User: The target is a DUF2508 domain-containing protein from Anaerobranca.

Target sequence: MKEILELSKQLQEAIKRRDQYELQANLVDKELFDAIYSKYLAEVEYINYIIKQAKALYDREDFHILRKKKNGRKIK

Starting binder: QEEEEEEEESIEERFLREKLEMAEDWDDIIREFEEFRREAEAALAATPSSDSDYEERRRDFERATKLLNMWRANREAFLAQ

Folding the sequences together gives this model.
Amino acid sequence: MKEILELSKQLQEAIKRRDQYELQANLVDKELFDAIYSKYLAEVEYINYIIKQAKALYDREDFHILRKKKNGRKIK
Amino acid sequence: QEEEEEEEESIEERFLREKLEMAEDWDDIIREFEEFRREAEAALAATPSSDSDYEERRRDFERATKLLNMWRANREAFLAQ
Repeated sequence: MKEILELSKQLQEAIKRRDQYELQANLVDKELFDAIYSKYLAEVEYINYIIKQAKALYDREDFHILRKKKNGRKIK
Repeated sequence: QEEEEEEEESIEERFLREKLEMAEDWDDIIREFEEFRREAEAALAATPSSDSDYEERRRDFERATKLLNMWRANREAFLAQ
């Protein structure tokens, strides 16, 4: 529970930074664009990493109250 | 005039593509939290209010609901720009 909340907090902060870089990318000189866009992409990759961590955490923690009886039927 | 010229993607097109590439990952995590809420709701519905487990089931449902709402809001924020 606490760990998933920390991931959400980190994600929200990363989204805000991404949005700032996106705004900057639309306003900076072309010379600076590549540097700002690289920072934007780094935040997108970080966001993706956080989502994957949240998925992994979901599978490990007590988020599946009744799923203990899942005998292998997952959506393919 | 064969224009092999490097058509620069619009900045907006690049940003939209990056957002759409993550759509499946977002759908997956939201679906998982939706499933968690459904399971918690079903467990609560099956538990009489006099049962010693009732408060635990109620808290699980409240927690699942908050998590789902939070992650839905995170997705909206991710896609809004």

All structures and binding effects discussed here are inferred by computation, not observed in experiments.

The first variant of the binder combines E18F, W26Q and F78W. Glu18 lies against the target's Tyr40 and Leu41, Trp26 against its Leu11 and Ile51, and Phe78 against its Ile15, Arg18 and Ile47. What happens?

Expert: Affinity is expected to fall sharply. The variant has no reliable docking position, so its contacts are unknown. Replacing Trp26 with polar glutamine plausibly removes hydrophobic packing, though the other mutations may contribute.

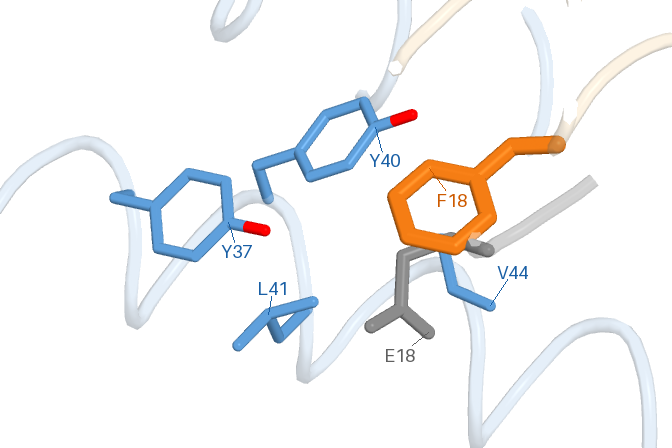
E18F near target Tyr40 and Leu41, with the old side chain gray, the new one orange and target residues blue. Only one of the repeated predictions is pictured each time, with dashes for its possible hydrogen bonds; the discussion ignores those that don't recur across predictions.

User: What about A77Q, F78Q and Q81K? In helix 2, Ala77 and Phe78 both touch target Ile15, while terminal Gln81 grazes target Asp19 and Glu22.

Expert: This is expected to be a much weaker binder. Gln77 adds a hydrogen bond to the backbone of target Gln12, and Lys81 remains peripheral. Gln78 keeps Ile15 and a backbone hydrogen bond to target Arg18, but stops packing against Arg18 and Ile47. The missing ring probably outweighs the added bond.

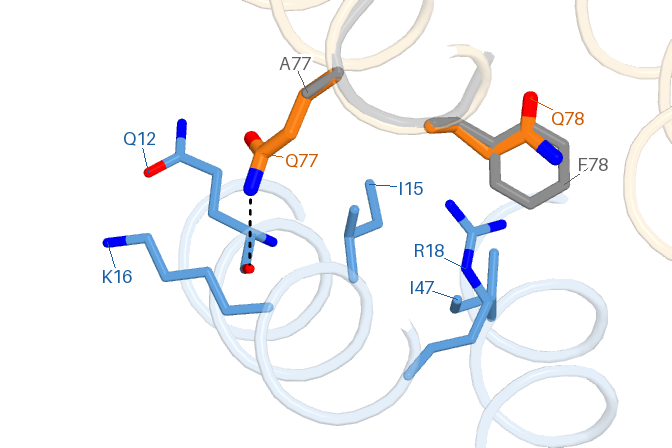
F78Q and A77Q with target Gln12, Ile15, Arg18 and Ile47.

User: And D25Y, L67V and Q81R? Asp25 forms salt bridges with target Lys52 and Lys55, Leu67 contacts target Met1, Ile4 and Phe63, and Gln81 hardly touches anything.

Expert: They are expected to reduce affinity greatly. Tyr25 rests on Lys52 without the salt bridges, shorter Val67 reaches only Ile4, and Arg81 adds little. Binder Phe36 also leaves target Tyr58. Lost charge pairing and thinner packing could both matter.

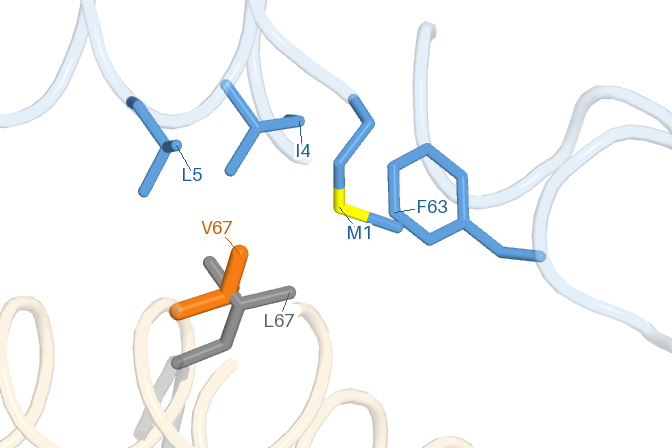
L67V among target Met1, Ile4, Leu5 and Phe63.

User: How do F15L and F36M fare? Both are in helix 1, where Phe15 meets target Glu22, Tyr37 and Tyr40, and Phe36 meets target Tyr58, Phe63 and Ile65.

Expert: A far weaker binder is expected. The binder shifts, with Leu15 on target Leu41 and Met36 keeping only Phe63. Flat rings probably fit these aromatic patches better than aliphatic chains do.

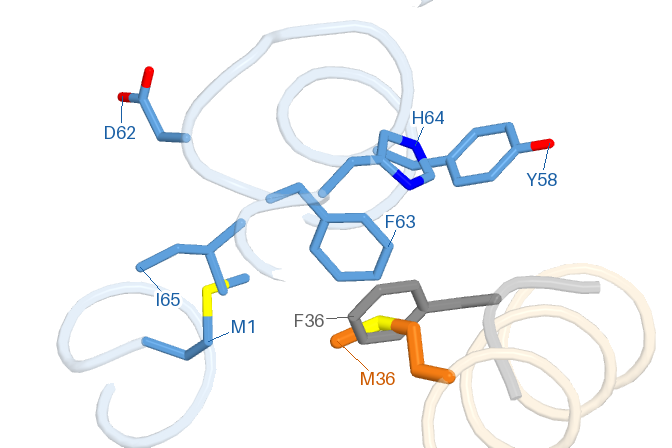
F36M beside target Tyr58, Phe63 and Ile65.

User: Suppose Phe15 gives up its ring through F15M, together with E35D and M70Y. Glu35 pairs with target Arg67, and Met70 lies on target Leu5 and Ser8.

Expert: That is expected to reduce affinity substantially, and no dependable complex emerges. Methionine may replace the ring poorly, and tyrosine may be too bulky at 70, but there are no contacts to check this against.

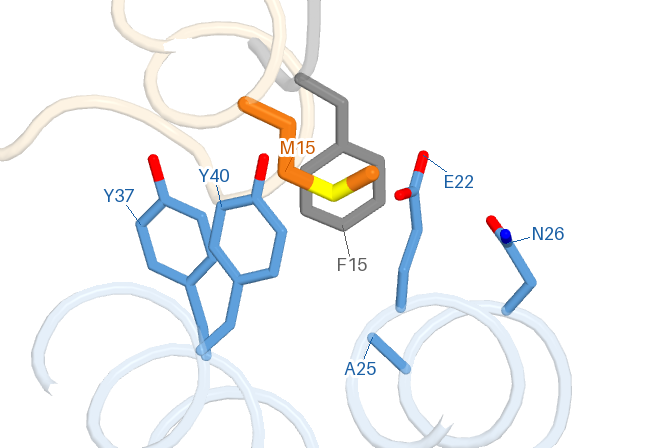
F15M with target Glu22, Tyr37 and Tyr40, the variant overlaid on the parent's pose.

User: What do I11A and F36A do? Ile11 sits on target Phe33, and Phe36 in the patch around target Tyr58.

Expert: The variant is expected to bind much more weakly, and its placement is uncertain. Alanine presumably leaves hydrophobic surface uncovered at two widely separated sites.

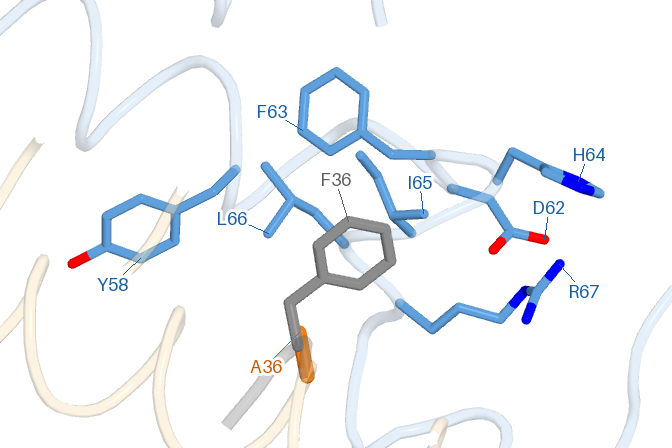
F36A near target Tyr58, Phe63 and Ile65.

User: Consider D28V and F33L. Asp28 makes a salt bridge with target Lys55, and binder Phe33 touches target Ile4 and Tyr58.

Expert: A large drop in affinity is expected. Val28 touches Lys55 but cannot pair with its charge, while Leu33 keeps Tyr58 and loses Ile4. Binder Ile29 also slips off target Ala54, suggesting a looser fit along helix 1.

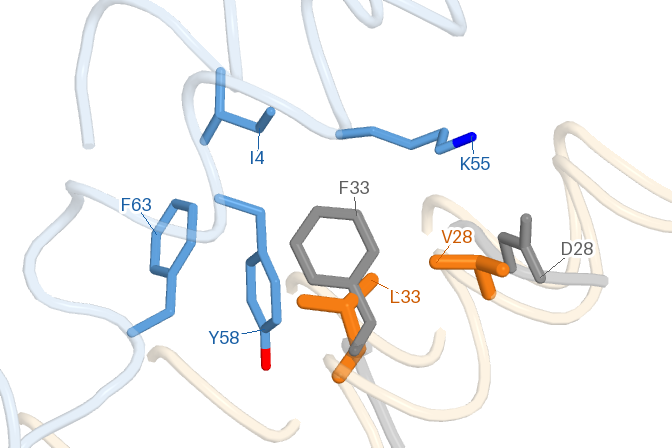
F33L and D28V with target Ile4, Lys55 and Tyr58.

User: What about E35H and A43L? Glu35 has that salt bridge to target Arg67, and Ala43, late in helix 1, just brushes target Ile65 and Leu66.

Expert: The pair is expected to enhance affinity, and this variant becomes the parent. Leu43 packs against both Ile65 and Leu66, whereas His35 gives up the salt bridge and only grazes target Tyr58. The added hydrophobic contact is the likelier cause, although neither mutation is tested alone.

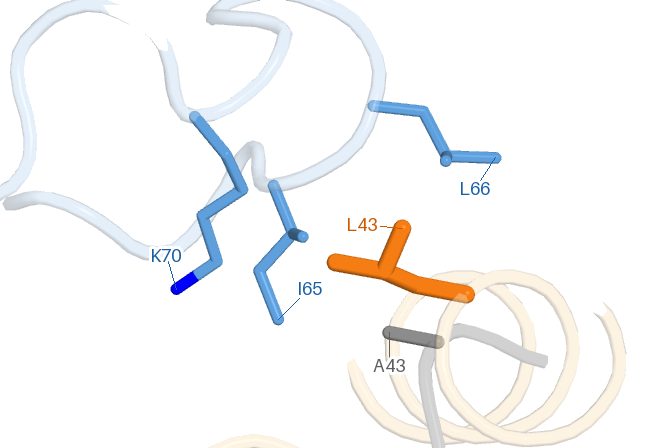
A43L beside target Ile65 and Leu66.

User: From this parent, how do I29V and M70R fare? Ile29 contacts target Ile51, Ala54 and Lys55, and Met70 covers target Leu5 and Ser8.

Expert: They are expected to give a much weaker binder. Val29 no longer reaches Ala54, and Arg70 makes only faint contact. Nearby, binder Asn74 loses its hydrogen bond to target Gln12, though it gains one to the Ser8 backbone. A charged side chain may suit the Leu5 surface poorly.

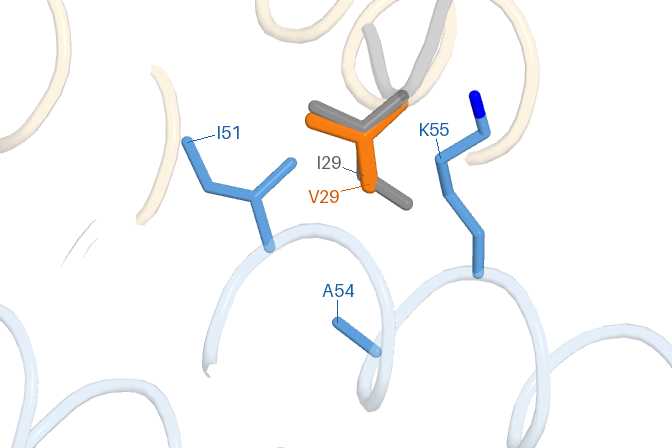
I29V against target Ile51, Ala54 and Lys55.

User: And E32M, L67V and M70R? Glu32 packs against target Tyr58 and hydrogen-bonds to it through the backbone, close to the like charge of target Asp59. Leu67 touches target Met1 and Phe63, and Met70 touches target Leu5 and Ser8.

Expert: Affinity is expected to decline steeply. The binder moves, placing Met32 on target Leu7 and Ala54, while Val67 and Arg70 scarcely engage. Both helix 2 mutations appeared in earlier setbacks, so lost packing there is a reasonable suspect.

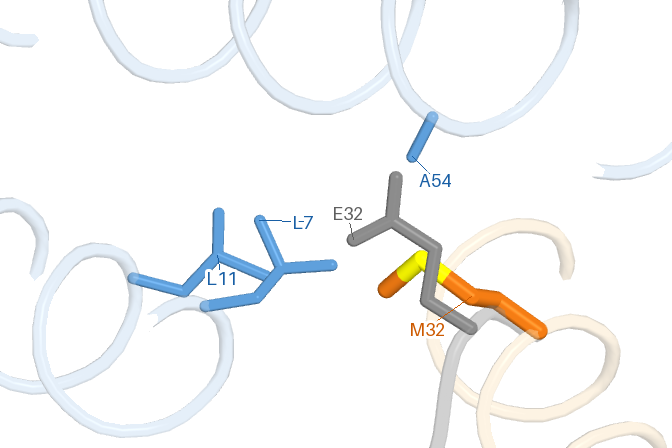
E32M with target Leu7, Leu11 and Ala54, the old binder overlaid on the new pose.

User: What happens with I11T, R14Y and F15L? Ile11 rests on target Phe33, Arg14 on target Tyr37, and Phe15 on target Glu22, Ala25, Tyr37 and Tyr40.

Expert: This variant is expected to be a far weaker binder. The pose changes: Thr11 has no stable contact, Tyr14 hydrogen-bonds to target Glu45, and Leu15 again moves to target Leu41. The original trio probably holds this end of helix 1 on the target's aromatic residues.

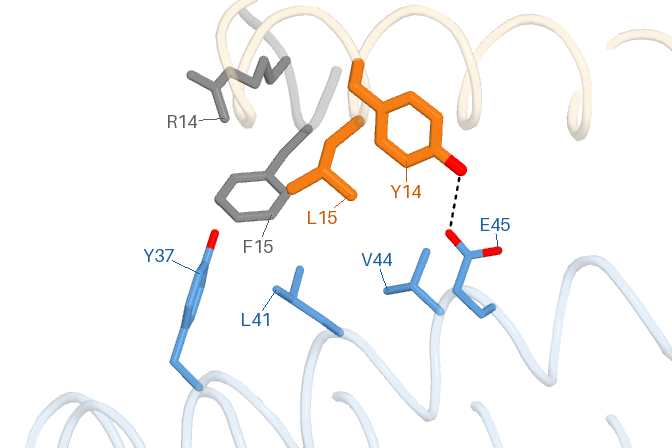
F15L and R14Y with target Tyr37, Leu41 and Glu45, the old binder overlaid on the new pose.

User: How about L43V and E56Q? Leu43 touches target Ile65 and Leu66, while Glu56 in helix 2 has no lasting target contact.

Expert: They are expected to reduce affinity. Val43 keeps Leu66 but loses Ile65, and Gln56 stays off the interface. Valine's shorter reach is the likely reason, perhaps along with its lower preference for helices.

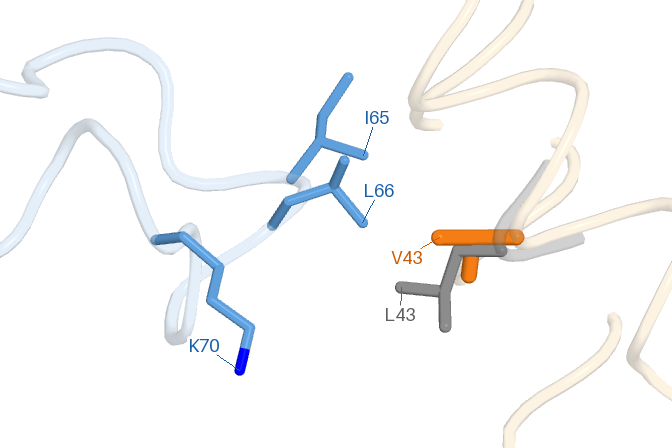
L43V beside target Ile65 and Leu66.

User: What of E18K, E32M and K66Y? Glu18 lies on target Tyr40 and Leu41, Glu32 sits on target Tyr58 near Asp59, and Lys66 makes no consistent contact.

Expert: A stronger binder is expected, and it takes over as the parent. Lys18 keeps the same partners, Tyr66 grazes target Leu5, and binder Leu43 lets go of target Leu66. Met32 retains the Tyr58 packing and backbone hydrogen bond and adds target Lys55. Removing the repulsion with Asp59 plausibly helps, but E32M also appeared in a setback, so any benefit depends on the accompanying mutations.

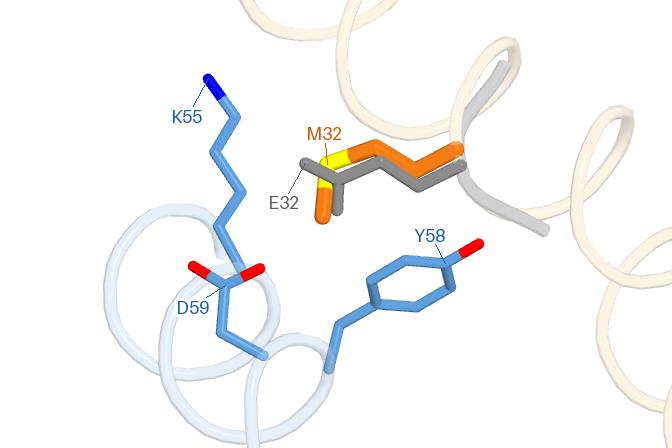
E32M with target Lys55, Tyr58 and Asp59.

User: With those carried forward, what do R14T, K19V and M70E do? Arg14 leans on target Tyr37, Lys19 pairs with target Glu22 near the like charge of Arg18, and Met70 lies on target Leu5 and Ser8.

Expert: They are expected to reduce affinity markedly. Thr14 and Val19 lose steady contact, and binder Lys18 leaves target Tyr40 and Leu41 for a salt bridge with Glu45. Glu70 hydrogen-bonds to target Ser8 and Gln12, but these polar gains apparently cannot repay the lost packing.

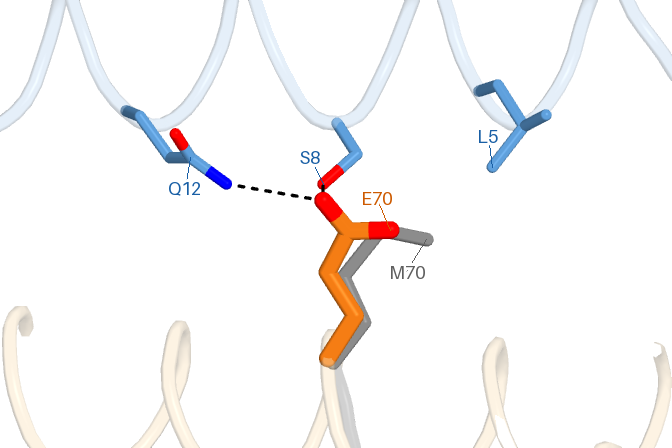
M70E with target Leu5, Ser8 and Gln12.

User: And I11E with F36Y? Ile11 touches target Phe33, and Phe36 now contacts target Tyr58, Phe63, Ile65 and Leu66.

Expert: The result is expected to be a much weaker binder. Tyr36 keeps most of its patch, trading Leu66 for target Met1, but Glu11 finds no stable partner. The binder shifts, and its Arg14 and Phe15 both leave target Tyr37. This points toward the loss of hydrophobic Ile11, without clearing Tyr36.

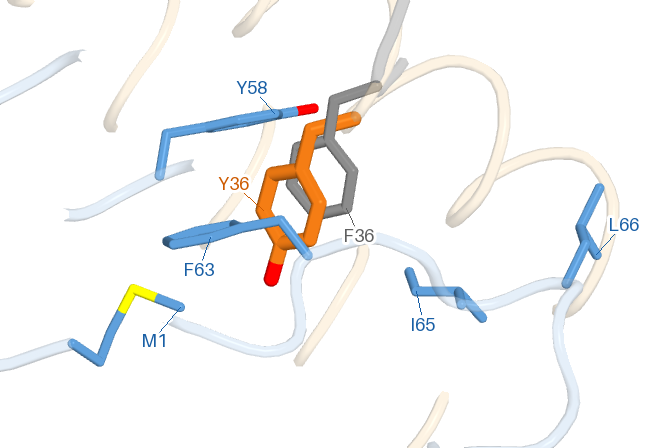
F36Y among target Met1, Tyr58, Phe63, Ile65 and Leu66.

User: What about L43Y and A77D? Leu43 contacts target Ile65, and Ala77 contacts target Ile15.

Expert: Affinity is expected to go down. Tyr43 reaches more of the target, touching Ile65, Leu66 and Lys69. Asp77 makes a backbone hydrogen bond to target Arg18 but loses Ile15. A charge beside that hydrophobic residue may be the cost, though the contacts do not settle it.

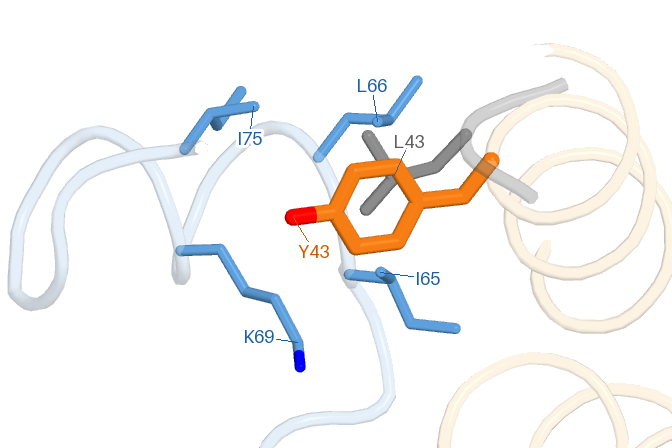
L43Y with target Ile65, Leu66 and Lys69.

User: How do I11P and R63M fare? Ile11 sits on target Phe33, and Arg63 in helix 2 on target Met1.

Expert: They are expected to reduce affinity greatly. Met63 keeps Met1 and adds target Leu5, but Pro11 hardly reaches Phe33. The binder repositions, and its Asp25 loses the salt bridge to target Lys55. As with other replacements of Ile11, lost packing is a likely cause, and proline may also distort the helix.

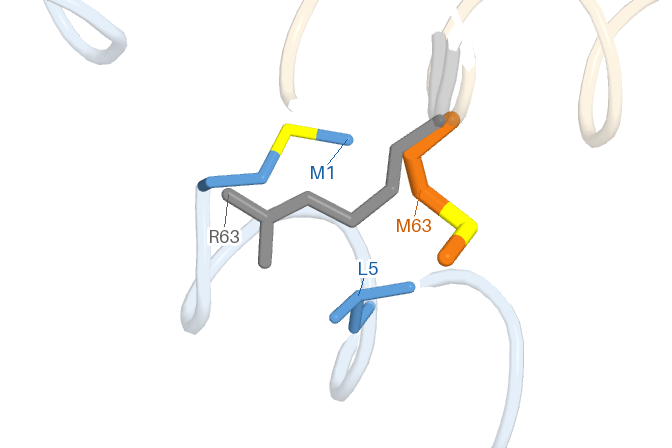
R63M with target Met1 and Leu5, the old binder overlaid on the new pose.

User: Which design comes out best?

Expert: It is the parent carrying E18K, E32M, E35H, A43L and K66Y. It is expected to be a much stronger binder than the starting design, and its interface is predicted with confidence.

Final sequence: QEEEEEEEESIEERFLRKKLEMAEDWDDIIRMFEHFRREAEALLAATPSSDSDYEERRRDFERATYLLNMWRANREAFLAQ

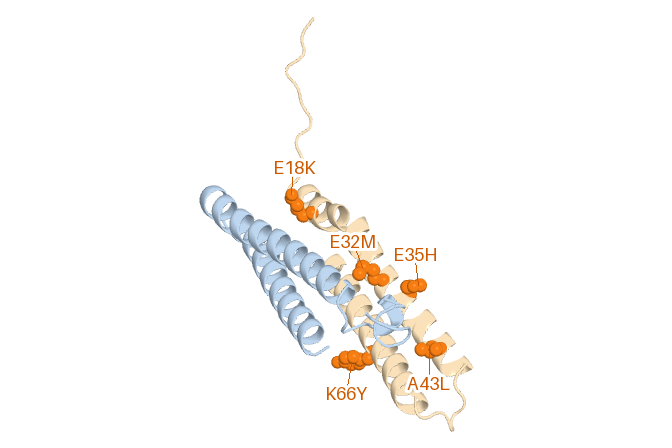
The final complex, with the target pale blue, the binder pale orange and side chains that differ from the start as orange spheres.

User: What does this target want from a binder?

Expert: The predictions favor a long hydrophobic interface across both binder helices, though every variant combines mutations, so individual roles are inferred. At one end, they favor binder Ile11, Arg14 and Phe15 against target Phe33, Tyr37 and Tyr40. In the middle, binder Trp26 and Ile29 cover target Leu11, Ile51 and Ala54, while acidic side chains at 25 and 28 pair with target Lys55. At the other end, they favor phenylalanines at 33 and 36 around target Tyr58, uncharged methionine at 32 near target Asp59, and leucine at 43 against target Ile65.

On helix 2, they favor binder Leu67 and Met70 against target Met1 and Leu5, and Ala77 and Phe78 against target Ile15. Binder Trp71 and Asn74 add packing and hydrogen bonds around target Ser8, but neither is varied.

The predictions disfavor shrinking the hydrophobic anchors, putting small, polar or proline residues at 11, placing a charge at 70 or 77, and trading established packing for new hydrogen bonds.